Minibinder variants against a Sinosporangium family I36 peptidase inhibitor

Target sequence: MKLKKWAGMFSAATLLTAGALAGMAGTAHAIPEQCSTTQNGPSSATSYCATGTGQHRVVVAFVHANPWIGIGVIEGPWADVGSSSTINVLGTIRHVTILKR

Starting binder, 76 residues: DEEYYFIMGKKYPKKDGDNELVKYLSLWRNEGGIYKVEYNFFAKYKGKYYSYEVEEDFENEEEALEYFEFLVSILQ

The two are predicted to dock like this:
């Protein structure tokens, strides 16, 4: 069963240094928890979830480097809890979100 | 459960000589009450074809509409 919530997709964007805090105690769940997004630079973003179960992915909206294309939306790979999902785009990121399943 | 019915969508087409693209955002629902928001990108640019899709499922209408309207706001 997939559990997906809008609030999880638009959790407050928080710039976090990659996780020395991975491995904090949590309960097993059907959804990822203790999630964050990080913009690694103008063209790269990452999602990470420290606890829970399931998968997450980063989703970005960006201004494409080719101005004829304009705004694009693209997603990173699905990643397990404890692993990161990272995307690099040909352009400048405007928004970063996280999806869970 | 996997058969989806269209609710609404928005297209953002652009054509310039031999170059063309369309960005297509759509909202769907299946009989089980699952909503799907899809974003499709298709382009022909300098003789090459590009396409990709982003999609997400929601278990309630309000969450799906909120995401759909968010995407409308950034695709303007």
């Amino acid at each position: 069963m997939k559990l997906k919530k809008w609030a999880g997709m638009f959790s407050a964007a928080t710039l976090l240094t990659a996780g020395a805090l991975a491995g904090m105690a949590g309960t097993a769940h059907a959804i990822p928890e203790q999630c964050s997004t990080t913009q690694n630079g103008p063209s790269s973003a990452t999602s990470y979830c420290a606890t829970g179960t399931g998968q997450h992915r980063v989703v970005v909206a960006f201004v494409h480097a080719n101005p004829w294309i304009g705004i694009g939306v693209i997603e990173g790979p699905w990643a397990d809890v404890g692993s990161s999902s990272t995307i690099n785009v040909l352009g400048t990121i405007r928004h970063v979100t996280i999806l869970k399943r | 459960d996997e058969e989806y019915y269209f609710i609404m969508g928005k297209k953002y087409p652009k054509k310039d000589g031999d170059n063309e693209l369309v960005k297509y955002l759509s909202l769907w629902r299946n009989e089980g009450g699952i909503y799907k928001v899809e974003y499709n990108f298709f382009a022909k640019y300098k003789g090459k074809y590009y396409s990709y899709e982003v999609e997400e499922d929601f278990e309630n209408e309000e969450e799906a509409l909120e995401y759909f309207e968010f995407l409308v706001s950034i695709l303007q």

The site on the inhibitor combined a loop carrying N66, W68 and I69 with a strand surface that included A61, I71, V73, E75, H95 and L99. The starting binder met the loop with K14, N19, L21, K23, F41 and Y45. Its third and fourth strands and its helix covered the strand surface. All structures and binding effects described here were computed, not measured.

The Y39F mutation, in the binder's third strand, seemed to do nothing to predicted binding. Either ring lay against target V73, so the hydroxyl appeared dispensable in this setting. The pose shifted and binder L75 reached target I71, but the starting design remained the running best.

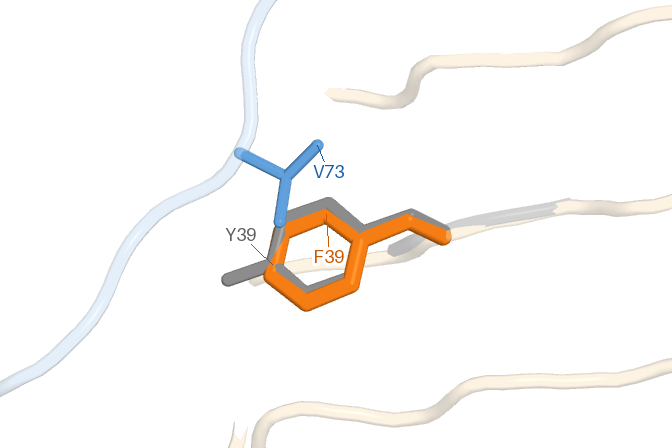
Y39F beside target V73, with the old side chain in gray, the new one in orange and the target in blue. Here and below, any dashes link polar atoms that lie close in one sampled model; the text follows the consensus of the predictions, so the two can differ.

For V54A, in the fourth strand, the affinity prediction was a decline from the running best. Valine had rested against target E75, and the alanine variant could not be placed on the target with confidence. Losing two methyl groups may have removed needed support, although this remains uncertain without a reliable pose.

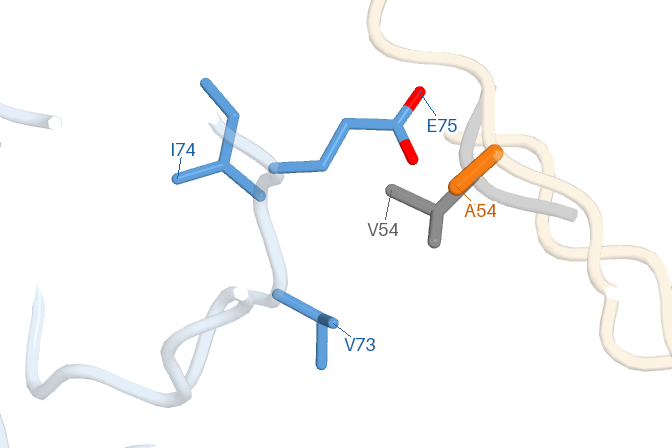
V54A laid onto the earlier pose, near target V73, I74 and E75.

With Y52D, also in the fourth strand, modelled binding appeared enhanced. Tyrosine had formed a hydrogen bond to the backbone of target V73, whereas aspartate made no lasting contact. The binder settled differently, with its E20 backbone bonding to target W68 and its F58 meeting target L99. Removing the bulky ring may have allowed this better seating. Y52D was carried forward.

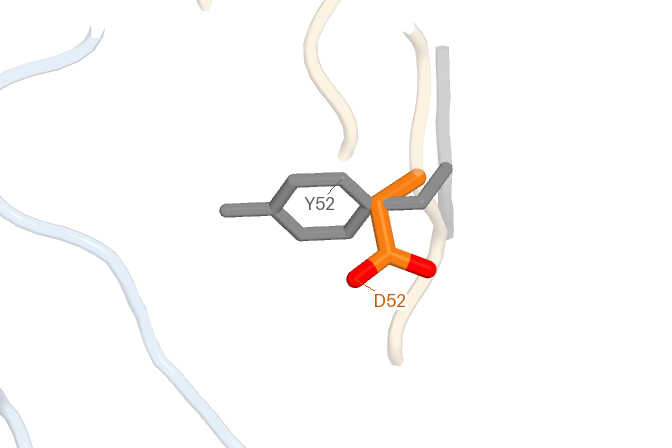
Y52D, with no target residue near enough to be drawn.

Against the running best, the helix variant I74M tied on predicted affinity. Methionine touched target A61 and H95 just as isoleucine had, despite a shift in pose. The longer, more flexible side chain offered no evident advantage and was not kept.

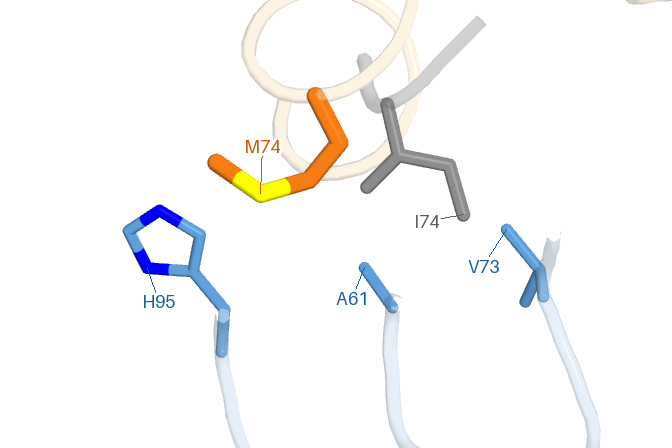
I74M among target A61, V73 and H95.

E61N, also in the helix, seemed to make no difference to computed binding. The pose moved, but neither residue held a steady contact with the target, which probably explains why the charge could be removed without consequence.

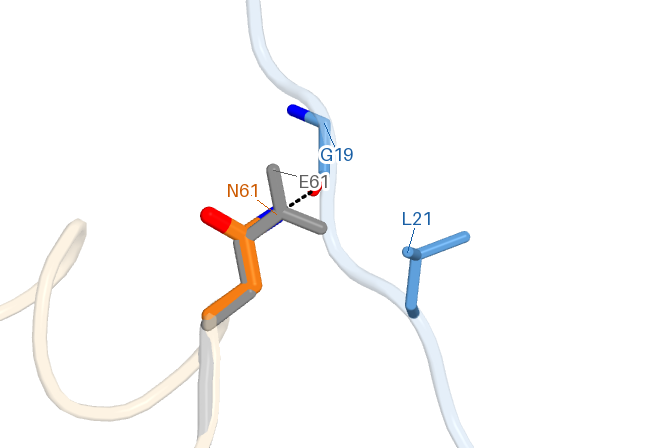
E61N with target G19 and L21.

The affinity prediction for I74V was an improvement over the running best. Valine kept the helix's contacts with target A61 and H95 in a shifted pose, so the contacts alone did not explain the gain. Given the tie with methionine, one inference is that this spot tolerated longer hydrophobic side chains but fitted a compact one best. I74V joined Y52D in the running best.

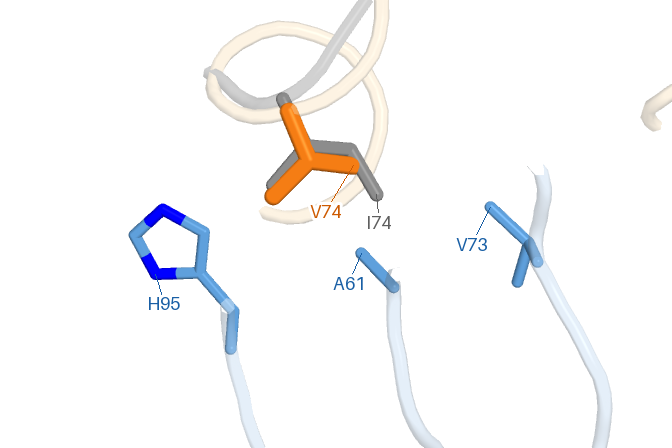
I74V among target A61, V73 and H95.

In the presence of D16E, in the first strand, predicted binding appeared unaffected. Both acidic side chains leaned on target W68. The pose shifted, but the extra methylene found no new partner, and aspartate stayed.

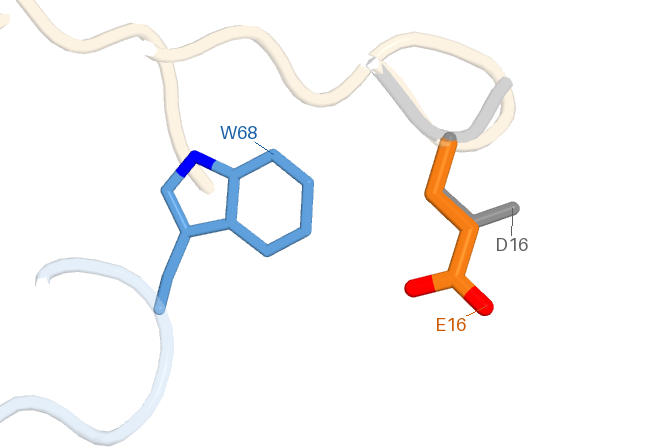
D16E next to target W68.

The variant combining K23Y in the second strand with Y35Q in the third lost to the running best on predicted affinity. Y23 retained the hydrogen bonds to the backbone of target I69 and I71 and added packing against I71. As the pose moved, binder Y39 and L75 also reached I71, while position 35 made no steady contact in either form. The added contacts did not account for the decline, and neither mutation could be blamed separately.

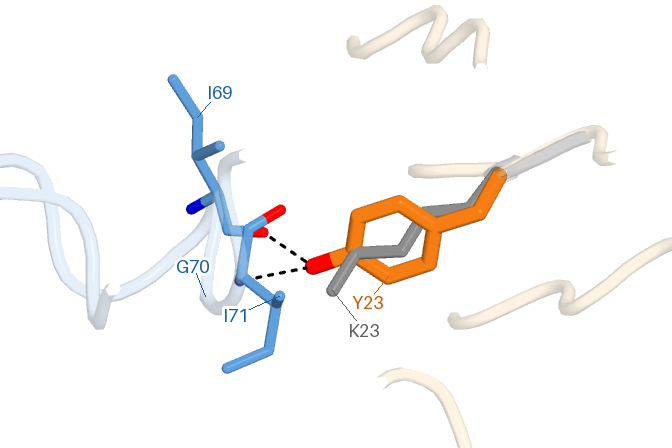
K23Y alongside target I69, G70 and I71.

Together, Y35L and F58Y seemed to hurt predicted binding badly. Position 35 again stayed off the target. In the fourth strand, F58 had packed against target L99, but tyrosine only grazed it, and binder E56 lost its packing against target E75 as the pose changed. A hydroxyl may suit that greasy spot poorly. However, both variants that replaced Y35 declined, so a role for that tyrosine in the binder's own fold was also possible.

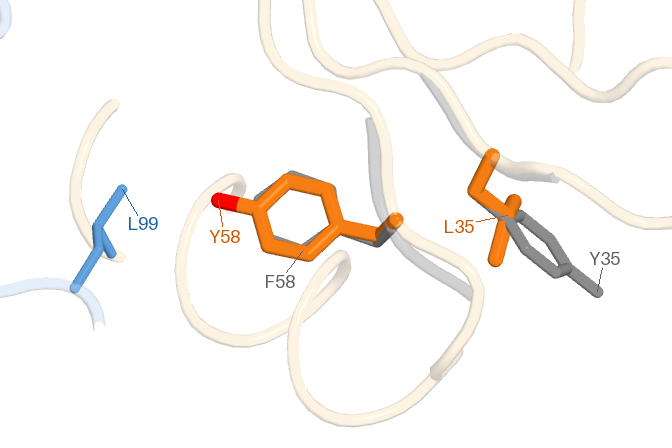
F58Y and Y35L, shown with target L99.

For E38I with Y45L, both in the third strand, computed affinity fell below the running best. Position 38 had no steady target contact before or after. Y45 had covered target N66 and W68, whereas leucine touched W68 and I69, and the binder's E20 backbone lost its bond to W68 in the new pose. A broad aromatic ring may fit this loop better, though the pairing left the cause unsettled.

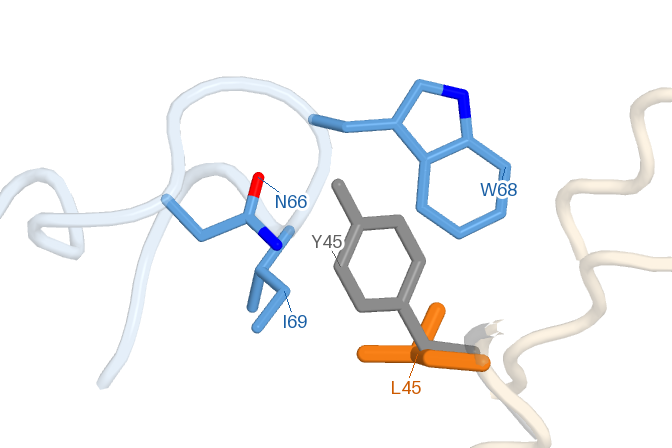
Y45L near target N66, W68 and I69.

With E56I, in the fourth strand, modelled binding appeared greatly diminished. Glutamate had formed a salt bridge with target R57 while packing against target E75 and L99. Isoleucine kept that packing and removed the like charge near E75, and binder V74 reached target I71 in a shifted pose. The lost salt bridge probably outweighed all of these, suggesting that hydrophobic bulk could not replace the acid.

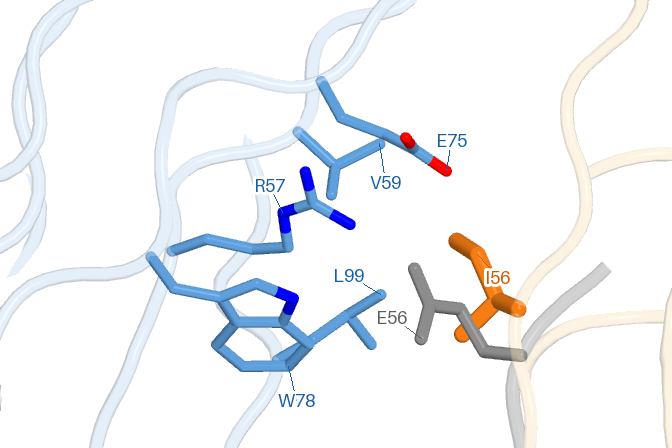
E56I among target R57, V59, E75, W78 and L99.

Against the running best, the variant with K14Y and E53T lost heavily on predicted affinity and yielded no trustworthy pose. K14, in the first strand, had lain against target W68 and bonded to its backbone, while E53, in the fourth, had no steady contact. Disrupting the lysine's hold on the loop is a plausible cause, but an effect of E53T could not be excluded.

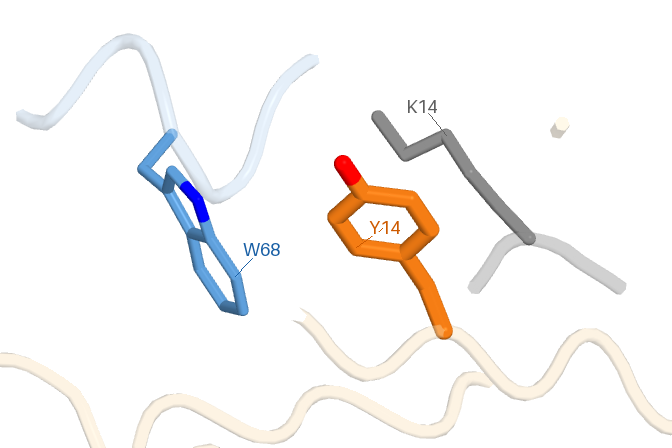
K14Y beside target W68.

The combination of F41L and E55R seemed to help predicted binding greatly. In the third strand, leucine preserved the phenylalanine's contact with target I69. In the fourth, E55 gave up a salt bridge with target K5, and the arginine only brushed target E75 as the binder repositioned. A closer aliphatic fit or a positive charge near E75 might have contributed, but the contacts did not explain so large a gain, and neither mutation was tested alone. Both were carried forward.

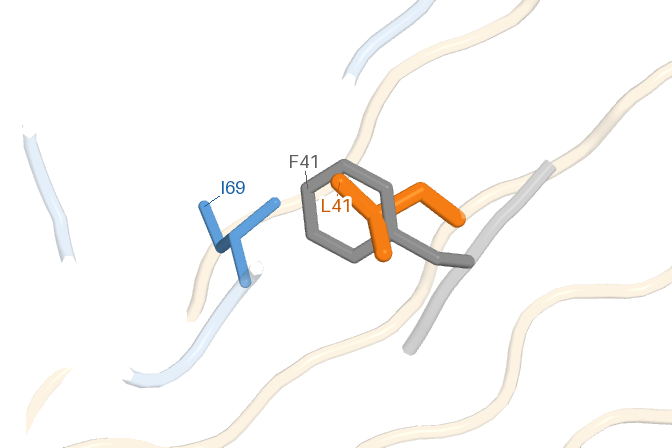
F41L against target I69.

For K14R, the affinity prediction showed no real departure from the running best. Arginine reproduced both the packing on target W68 and the hydrogen bond to its backbone. Either long, basic side chain apparently served, and lysine was retained.

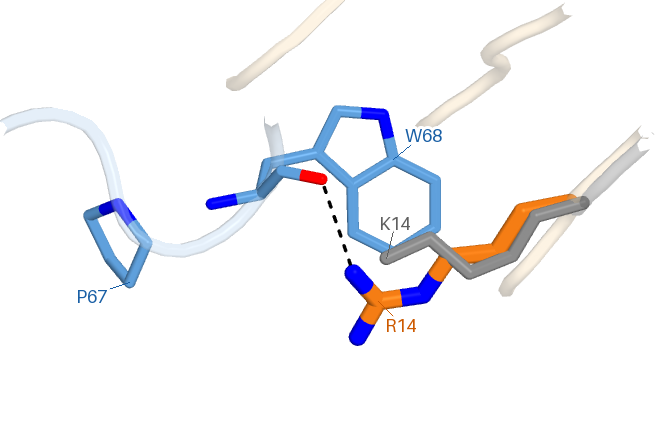
K14R with target P67 and W68.

In the presence of K15R and V54A, computed binding appeared sharply diminished. The faint contact between binder K15 and target W68 disappeared. A54 only skimmed target V73 and E75, where valine had packed against E75, and the shifted pose lacked the bond from binder E20 to W68. Since V54A had already declined alone, it was the likelier cause, although K15R may have contributed.

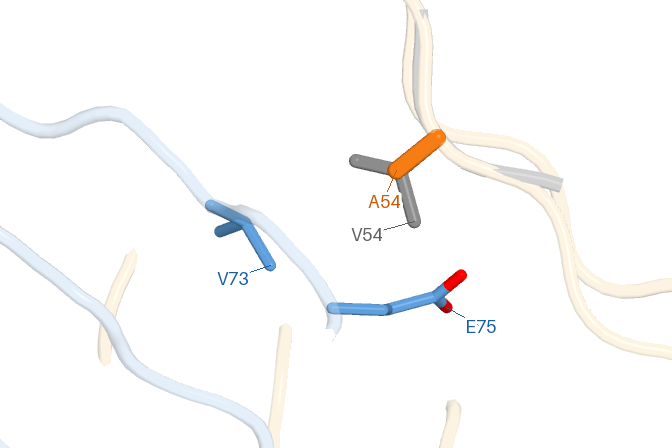
V54A near target V73 and E75.

Y39F, tried again on the current running best, lost on predicted affinity. The ring still lay on target V73, and binder V54 and L75 gained contacts with target V73 and I71, respectively. At the loop, however, binder E20 lost its bond to W68 and binder L41 came away from I69. Given the earlier tie, the hydroxyl's value apparently depended on the surrounding design.

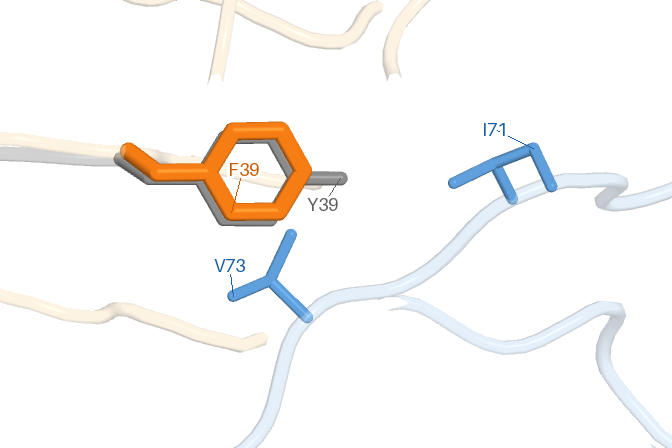
Y39F with target I71 and V73.

The best design overall carried F41L, Y52D, E55R and I74V. It was predicted to bind far better than the start, with a confidently modelled interface.

Final binder: DEEYYFIMGKKYPKKDGDNELVKYLSLWRNEGGIYKVEYNLFAKYKGKYYSDEVREDFENEEEALEYFEFLVSVLQ

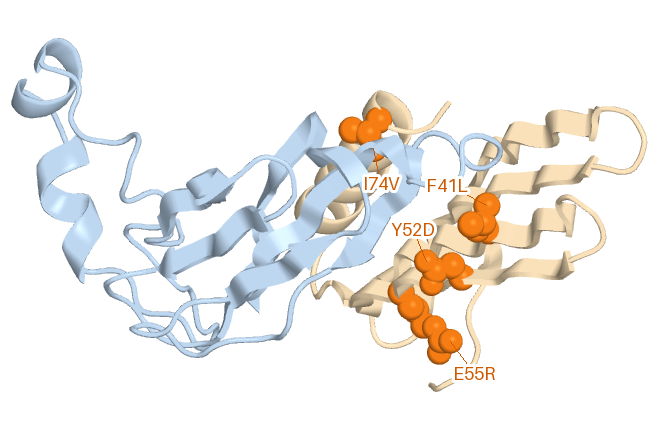
The final complex, with the target in pale blue, the binder in pale orange and the side chains changed from the start as orange spheres.

Overall, the predictions favored a binder that held the target's W68 and I69 loop through both packing and hydrogen bonds. That meant lysine or arginine at binder position 14, backbone bonding from E20, and L21 and K23 alongside. Y45 and L41 completed the cover, though the evidence for each came from paired mutations.

On the target's strands, the predictions favored an acid at binder position 56 facing R57, valine at 54 against E75, tyrosine at 39 over V73 and a compact valine at 74 against A61 and H95. Aspartate was preferred to tyrosine at 52. Phenylalanine at 58 against L99 and arginine at 55 had support only from double mutants. The changes to avoid were trading the salt bridge for hydrophobic bulk, shrinking position 54 to alanine, and gaining contacts on the strands at the expense of the loop.